The starting design was a helical minibinder of 77 residues that could not be placed with confidence anywhere on its target, an FMN-binding domain-containing protein. All structures and changes in binding described here were computational predictions, and none was measured in the laboratory.

Target sequence: MNLKYIVMLVVFLVYQNISLPKNIQKKVDKEISETFQVETFQFNPFKVPAEISKQLPSEFGSDNFFQIQTNNKLLGYAYVSKAPSKTDQFDYLVLLDAELVVLNAKVLVYREDYGGEIGSKRWLKQFVGKTQNDDLRYGDNIMAISGATISVRSMTAAMNNLLQSLKILHSKEII

Starting binder sequence: MSIEELAAALRNATPEELQELIREMAERYGPNPSQFHYDLRRELRRRYGPGDDEDGKFDGDLLNDFFDSFADYIESQ

Each variant carried one substitution and was compared with its parent, the best design up to that point.

The first substitution, E75Y, lay in helix 4 of the binder, where the uncertain starting pose left Glu75 with no assignable contacts. The variant was expected to be a far stronger binder and became the parent. It adopted a defined pose, although Tyr75 only grazed the target's Arg122. Removing a negative charge or adding an aromatic surface may have helped, but so light a contact did not explain the size of the gain.

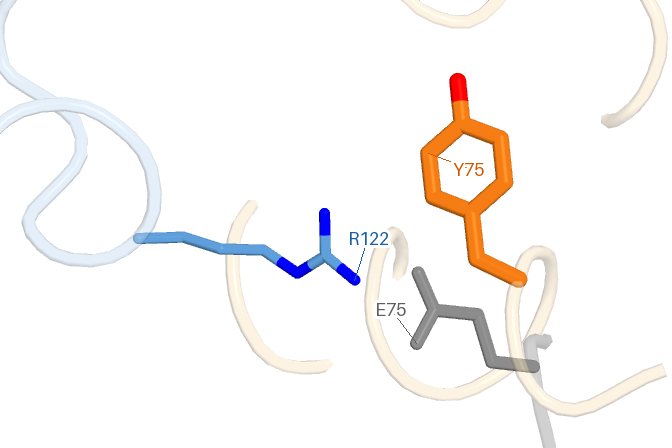
E75Y beside target Arg122, with the old side chain in gray, the new one in orange and the target in blue. The close-ups each come from a single predicted structure, whose polar contacts are dashed; only those that persist from model to model count as bonds in the text.

In helix 3, S34P replaced a serine that hydrogen-bonded to the target's Glu117 and Gly147 backbone and rested against Ser146. The substitution was predicted to be deleterious. Pro34 kept only the Ser146 contact. Proline has neither a hydroxyl nor a backbone NH to donate, and the lost bonds probably outweighed a new one between binder Asn64 and the backbone of target Gly119.

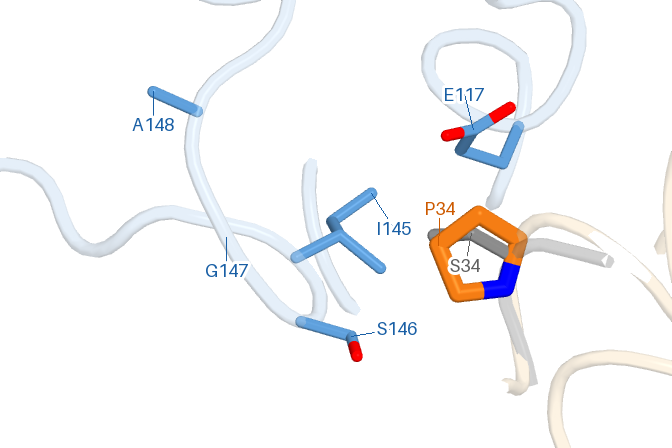
S34P with target Glu117 and the stretch from Ile145 to Ala148.

D68E lengthened an aspartate in helix 4 that hydrogen-bonded to target Ser120 and to the backbone of Lys121 and Arg122. The result was a large predicted loss, and the binder could no longer be placed reliably. Because the charge was unchanged, the likely cause was geometric: an extra methylene would push the carboxylate out of register with its closely spaced donors.

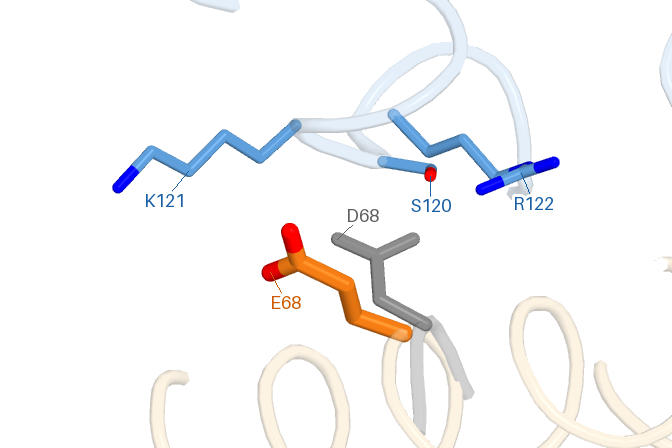
D68E with target Ser120, Lys121 and Arg122.

Y38F removed the hydroxyl from a helix 3 tyrosine that lay against target Asp113 and Tyr114. This was computed to be unfavorable. Phe38 retained both contacts, but binder Asn64 lost touch with target Ser120, and binder Asp68 lost its bond to the Arg122 backbone. The hydroxyl had no evident partner, so it may have acted indirectly on how the binder was seated.

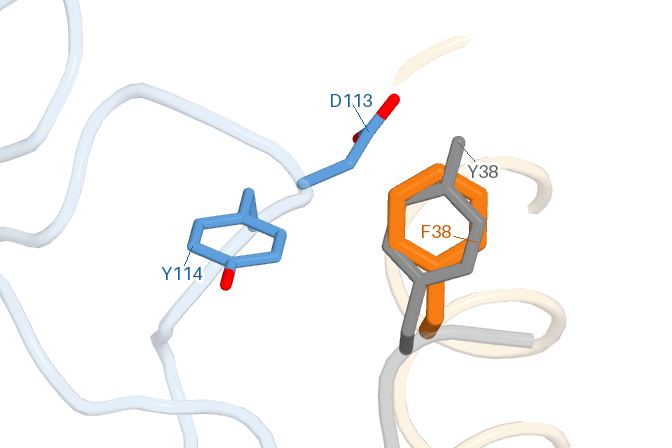
Y38F next to target Asp113 and Tyr114.

G56S altered a binder loop glycine that had no consistent contact with the target. The substitution was predicted to be beneficial and was carried forward with E75Y. Ser56 made no lasting contact either, and binder Asp52 lost its contact with target Val109, so the interface offered no explanation. Serine, being less flexible than glycine, may have steadied the loop.

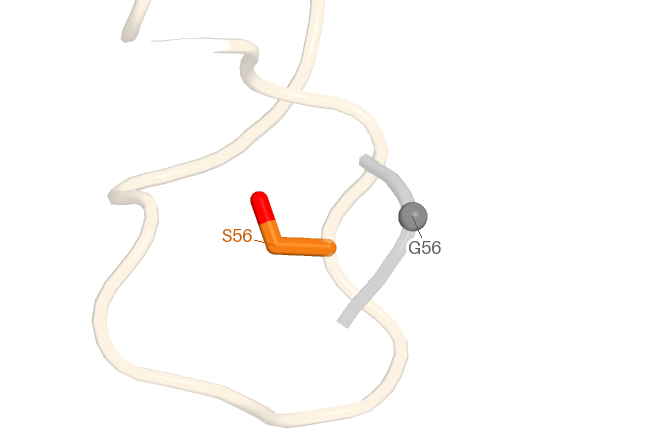
G56S, with the old binder superposed on the new pose and no target residue near enough to draw.

Binder Asp72, in helix 4, formed a salt bridge with target Arg122, and D72S exchanged it for a small neutral residue. The variant was expected to be a weaker binder. Ser72 hardly reached the arginine, which also lost its packing against binder Asp68 and Ala71. The salt bridge may therefore have held Arg122 against the helix as well as attracting it.

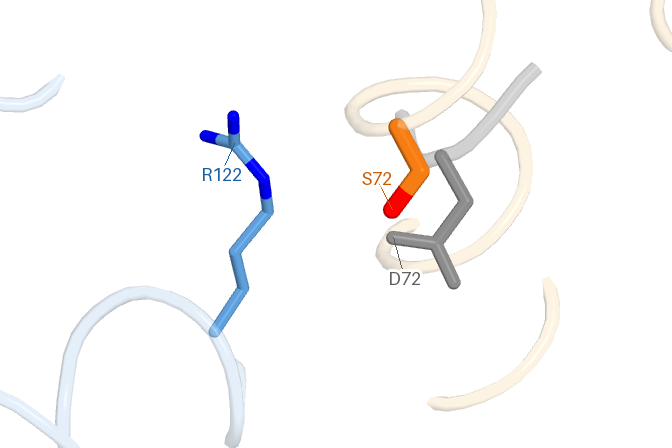
D72S and target Arg122.

D72Q replaced the same bridging aspartate with a longer, neutral amide. This too was a predicted loss. Gln72 only brushed target Arg122, and new hydrogen bonds from binder Ser34 and His37 did not appear to compensate. Since neither a short nor a long polar residue could stand in for aspartate, the negative charge was probably what mattered.

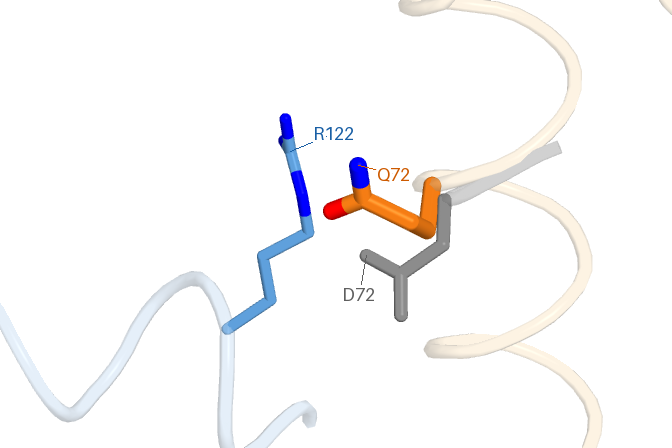
D72Q and target Arg122.

A71Q enlarged the neighboring binder alanine, which sat against target Arg122. The substitution was predicted to be roughly neutral, and the parent was retained. Gln71 kept the contact, while elsewhere binder Phe67 gained packing with target Glu117 and binder Asp61 approached the like-charged target Glu31. The position seemed to have room for a larger residue without profiting from it.

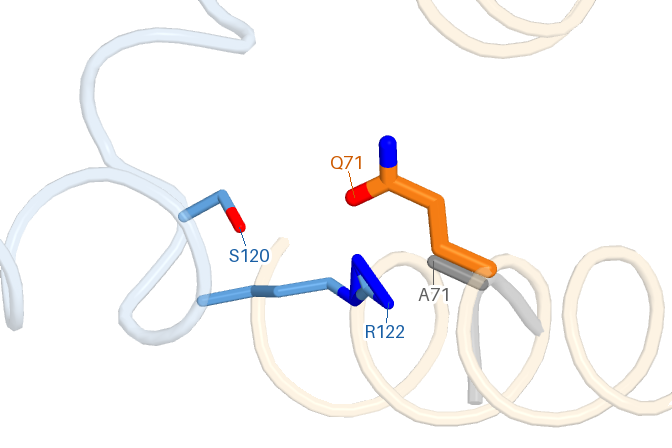
A71Q with target Ser120 and Arg122.

N64Q extended a helix 4 asparagine that hydrogen-bonded to the backbone of target Gly119 and nestled against Gly119 and Ser120. It was computed to be strongly unfavorable. Gln64 preserved the Gly119 interactions but lost Ser120, and target Arg122 now lay against binder Tyr75 instead of Asp68 and Ala71. The longer side chain may have kept its hydrogen bond at the cost of the fit along the helix.

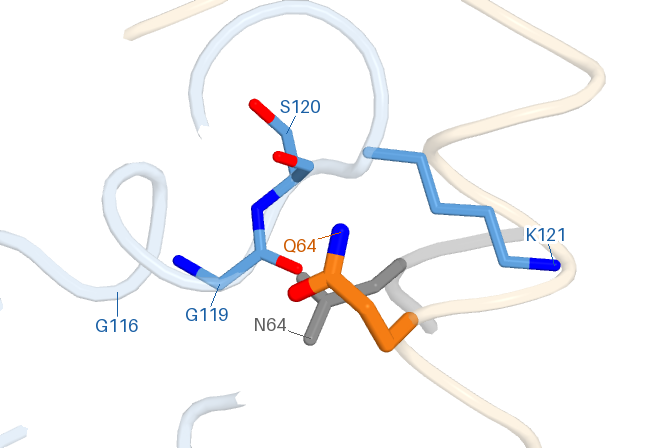
N64Q among target Gly116, Gly119, Ser120 and Lys121.

R45K changed a helix 3 arginine that bonded to the backbone of target Arg111, leaned on Glu112 and formed a salt bridge with Asp113. The variant was expected to bind more weakly. Lys45 kept the salt bridge alone. Additional salt bridges appeared elsewhere, which suggested that charge pairing could not replace the hydrogen bonding and flat surface of the guanidinium group.

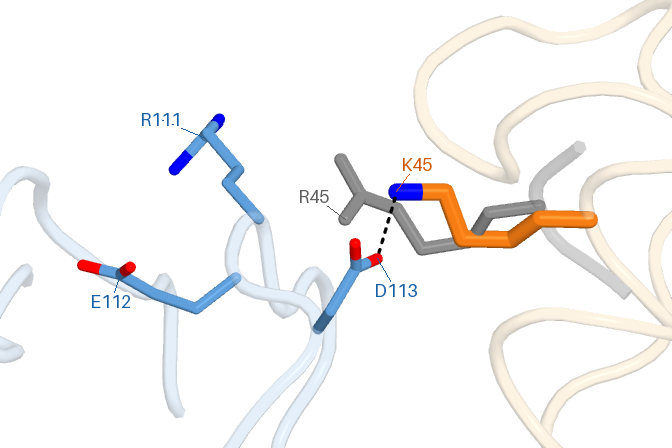
R45K with target Arg111, Glu112 and Asp113.

G60P placed a proline early in helix 4, at a glycine with no persistent target contact. The outcome was a predicted gain, and the substitution joined E75Y and G56S in the parent. Pro60 likewise did not engage the target, so contacts did not account for the result. Proline is often accommodated in the first turn of a helix and may have restricted the backbone to a shape suited to binding.

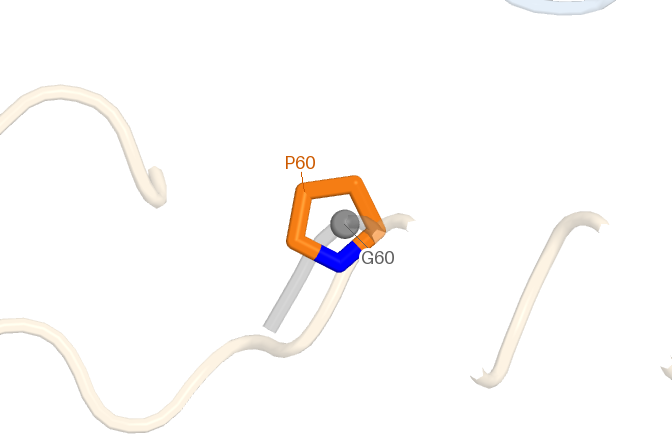
G60P, with no target residue close enough to be shown.

Y75E restored the original glutamate at a position where the binder's tyrosine now hydrogen-bonded to the backbone of target Ile145. The reversion was predicted to be deleterious. Glu75 formed a salt bridge with target Arg122, but binder Pro33, Asn64 and Phe67 lost contact with Ser146, Ser120 and Ile145, respectively. Tyrosine thus seemed to seat the binder better. Unlike the starting design, this variant had a defined pose, perhaps owing to the two glycine replacements.

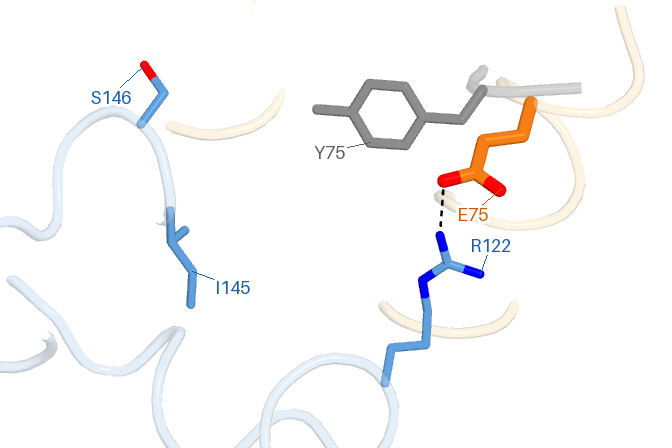
Y75E with target Arg122, Ile145 and Ser146.

P31G replaced a binder loop proline that had no regular partner on the target. Predicted binding was essentially unchanged, and the substitution was not kept. Gly31 also stayed clear of the interface. If rigidity helped at binder positions 56 and 60, it apparently mattered little here.

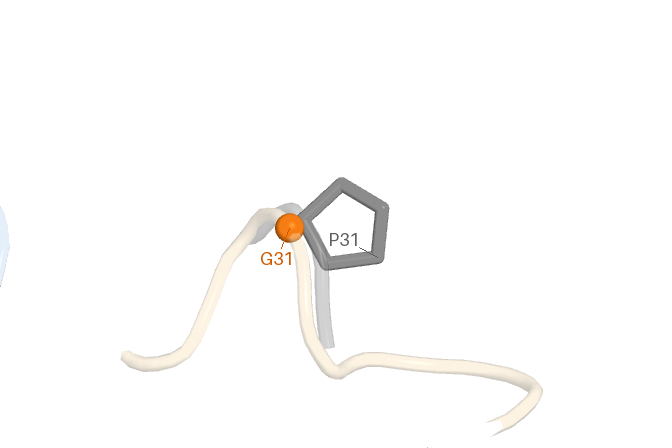
P31G, with no target residue within drawing range.

P33A changed a nearby proline in helix 3 that rested on target Ser146. The variant was expected to be a much weaker binder. Ala33 made no stable contact, and binder Arg41 lost its packing with target Tyr110 and its bonds to the Tyr110 and Glu112 backbone. The proline ring probably supplied local contact and helped to position the rest of the helix.

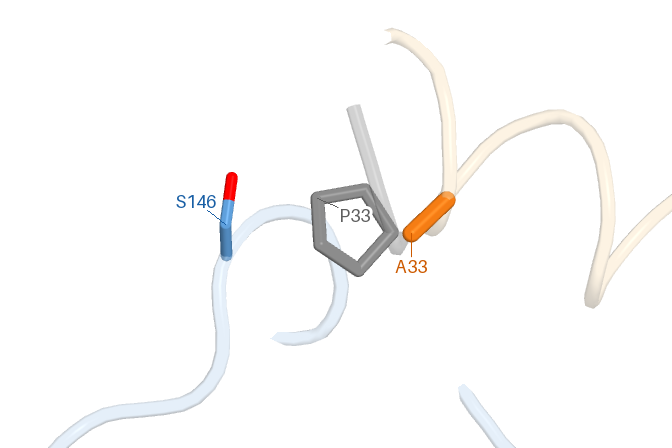
P33A beside target Ser146.

E54R reversed the charge of a binder loop glutamate that lightly touched target Lys22 and Asn23. This was computed to be unfavorable. Arg54 lay more fully against Asn23 and further contacts appeared elsewhere, so the contacts did not explain the loss. One possibility was repulsion between the new positive charge and Lys22.

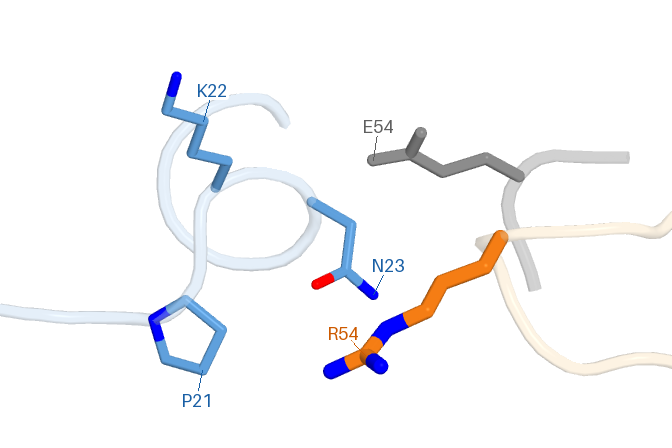
E54R near target Pro21, Lys22 and Asn23.

D68N returned to the binder aspartate held by target Ser120 and the backbone of Lys121 and Arg122, this time keeping its size and removing its charge. The substitution was predicted to be severely deleterious, leaving no dependable pose. An amide replaces one accepting oxygen with a donor, which would suit backbone NH groups poorly. Together with D68E, this implied that the site required both the length and the carboxylate of aspartate.

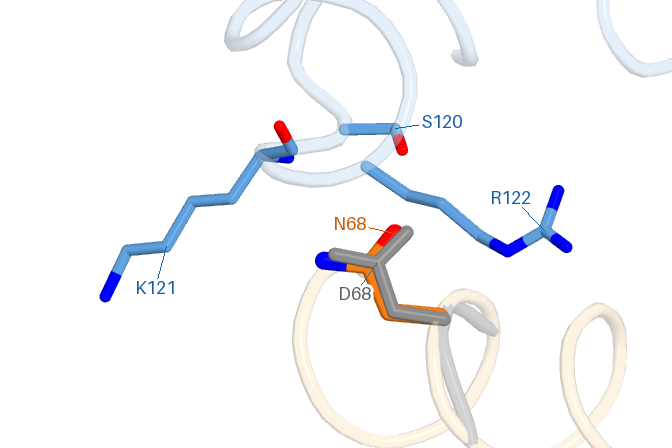
D68N superposed on the parent's pose, with target Ser120, Lys121 and Arg122.

R41V put a short, branched residue in place of a helix 3 arginine that bonded to the backbone of target Tyr110 and Glu112 and lay along Tyr110 and Asp113. A large predicted loss followed. Val41 touched only Asp113, and binder Pro33, Asn64 and Phe67 each lost a contact. A valine side chain cannot form hydrogen bonds, and the changes on both helices suggested that the arginine had anchored the wider interface.

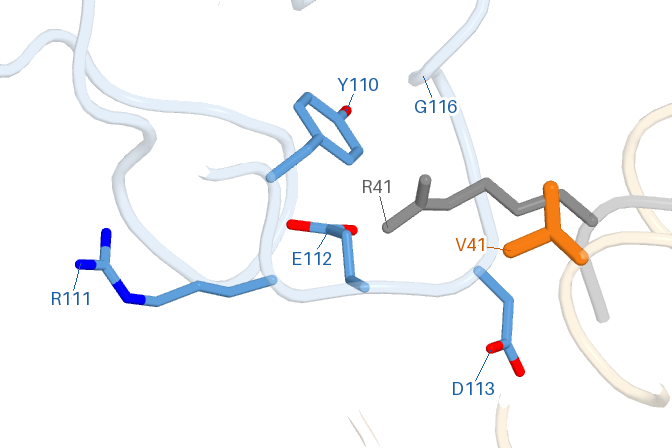
R41V with target Tyr110 through Asp113, and Gly116.

The best design overall combined E75Y, G56S and G60P. It had a confidently modelled interface and was expected to be a far stronger binder than the starting design.

Final binder sequence: MSIEELAAALRNATPEELQELIREMAERYGPNPSQFHYDLRRELRRRYGPGDDEDSKFDPDLLNDFFDSFADYIYSQ

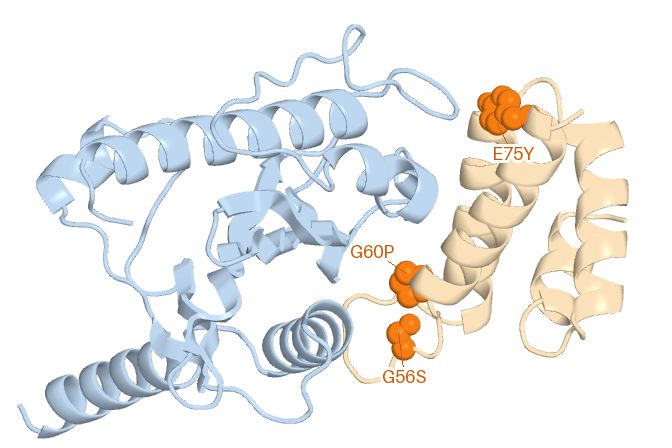
The final complex, with the target in pale blue, the binder in pale orange and the side chains that differ from the start as orange spheres.

Taken together, the predictions favored a binder that laid helices 3 and 4 across the target segment from Tyr110 to Arg122 and the loop bearing Ile145 and Ser146, with side chains matched to exposed target backbone. On helix 3, they favored arginines at 41 and 45 to bond to the backbone of target Tyr110 to Glu112 and meet Asp113, proline at 33 against target Ser146, and tyrosine at 38 against target Asp113 and Tyr114. Serine was preferred to proline at 34.

On helix 4, they favored aspartate at 68 for target Ser120 and the adjoining backbone, the short amide of asparagine at 64, a negative charge at 72 facing target Arg122, and tyrosine at 75 near target Ile145. Binder His37, Arg42, Asp61 and Phe67 also contacted the target but were not varied. Away from direct contact, serine at 56 and proline at 60 were preferred to glycine, whereas positions 31 and 71 tolerated the substitutions tried.

The predictions disfavored lengthening binder Asn64 or Asp68, neutralizing Asp68 or Asp72, giving up either interface arginine tested or the Pro33 ring, and placing arginine at 54 near target Lys22. Several of the largest predicted losses came from conservative substitutions, suggesting that where a side chain met this target's backbone, its exact length and hydrogen-bonding pattern mattered more than general chemical similarity.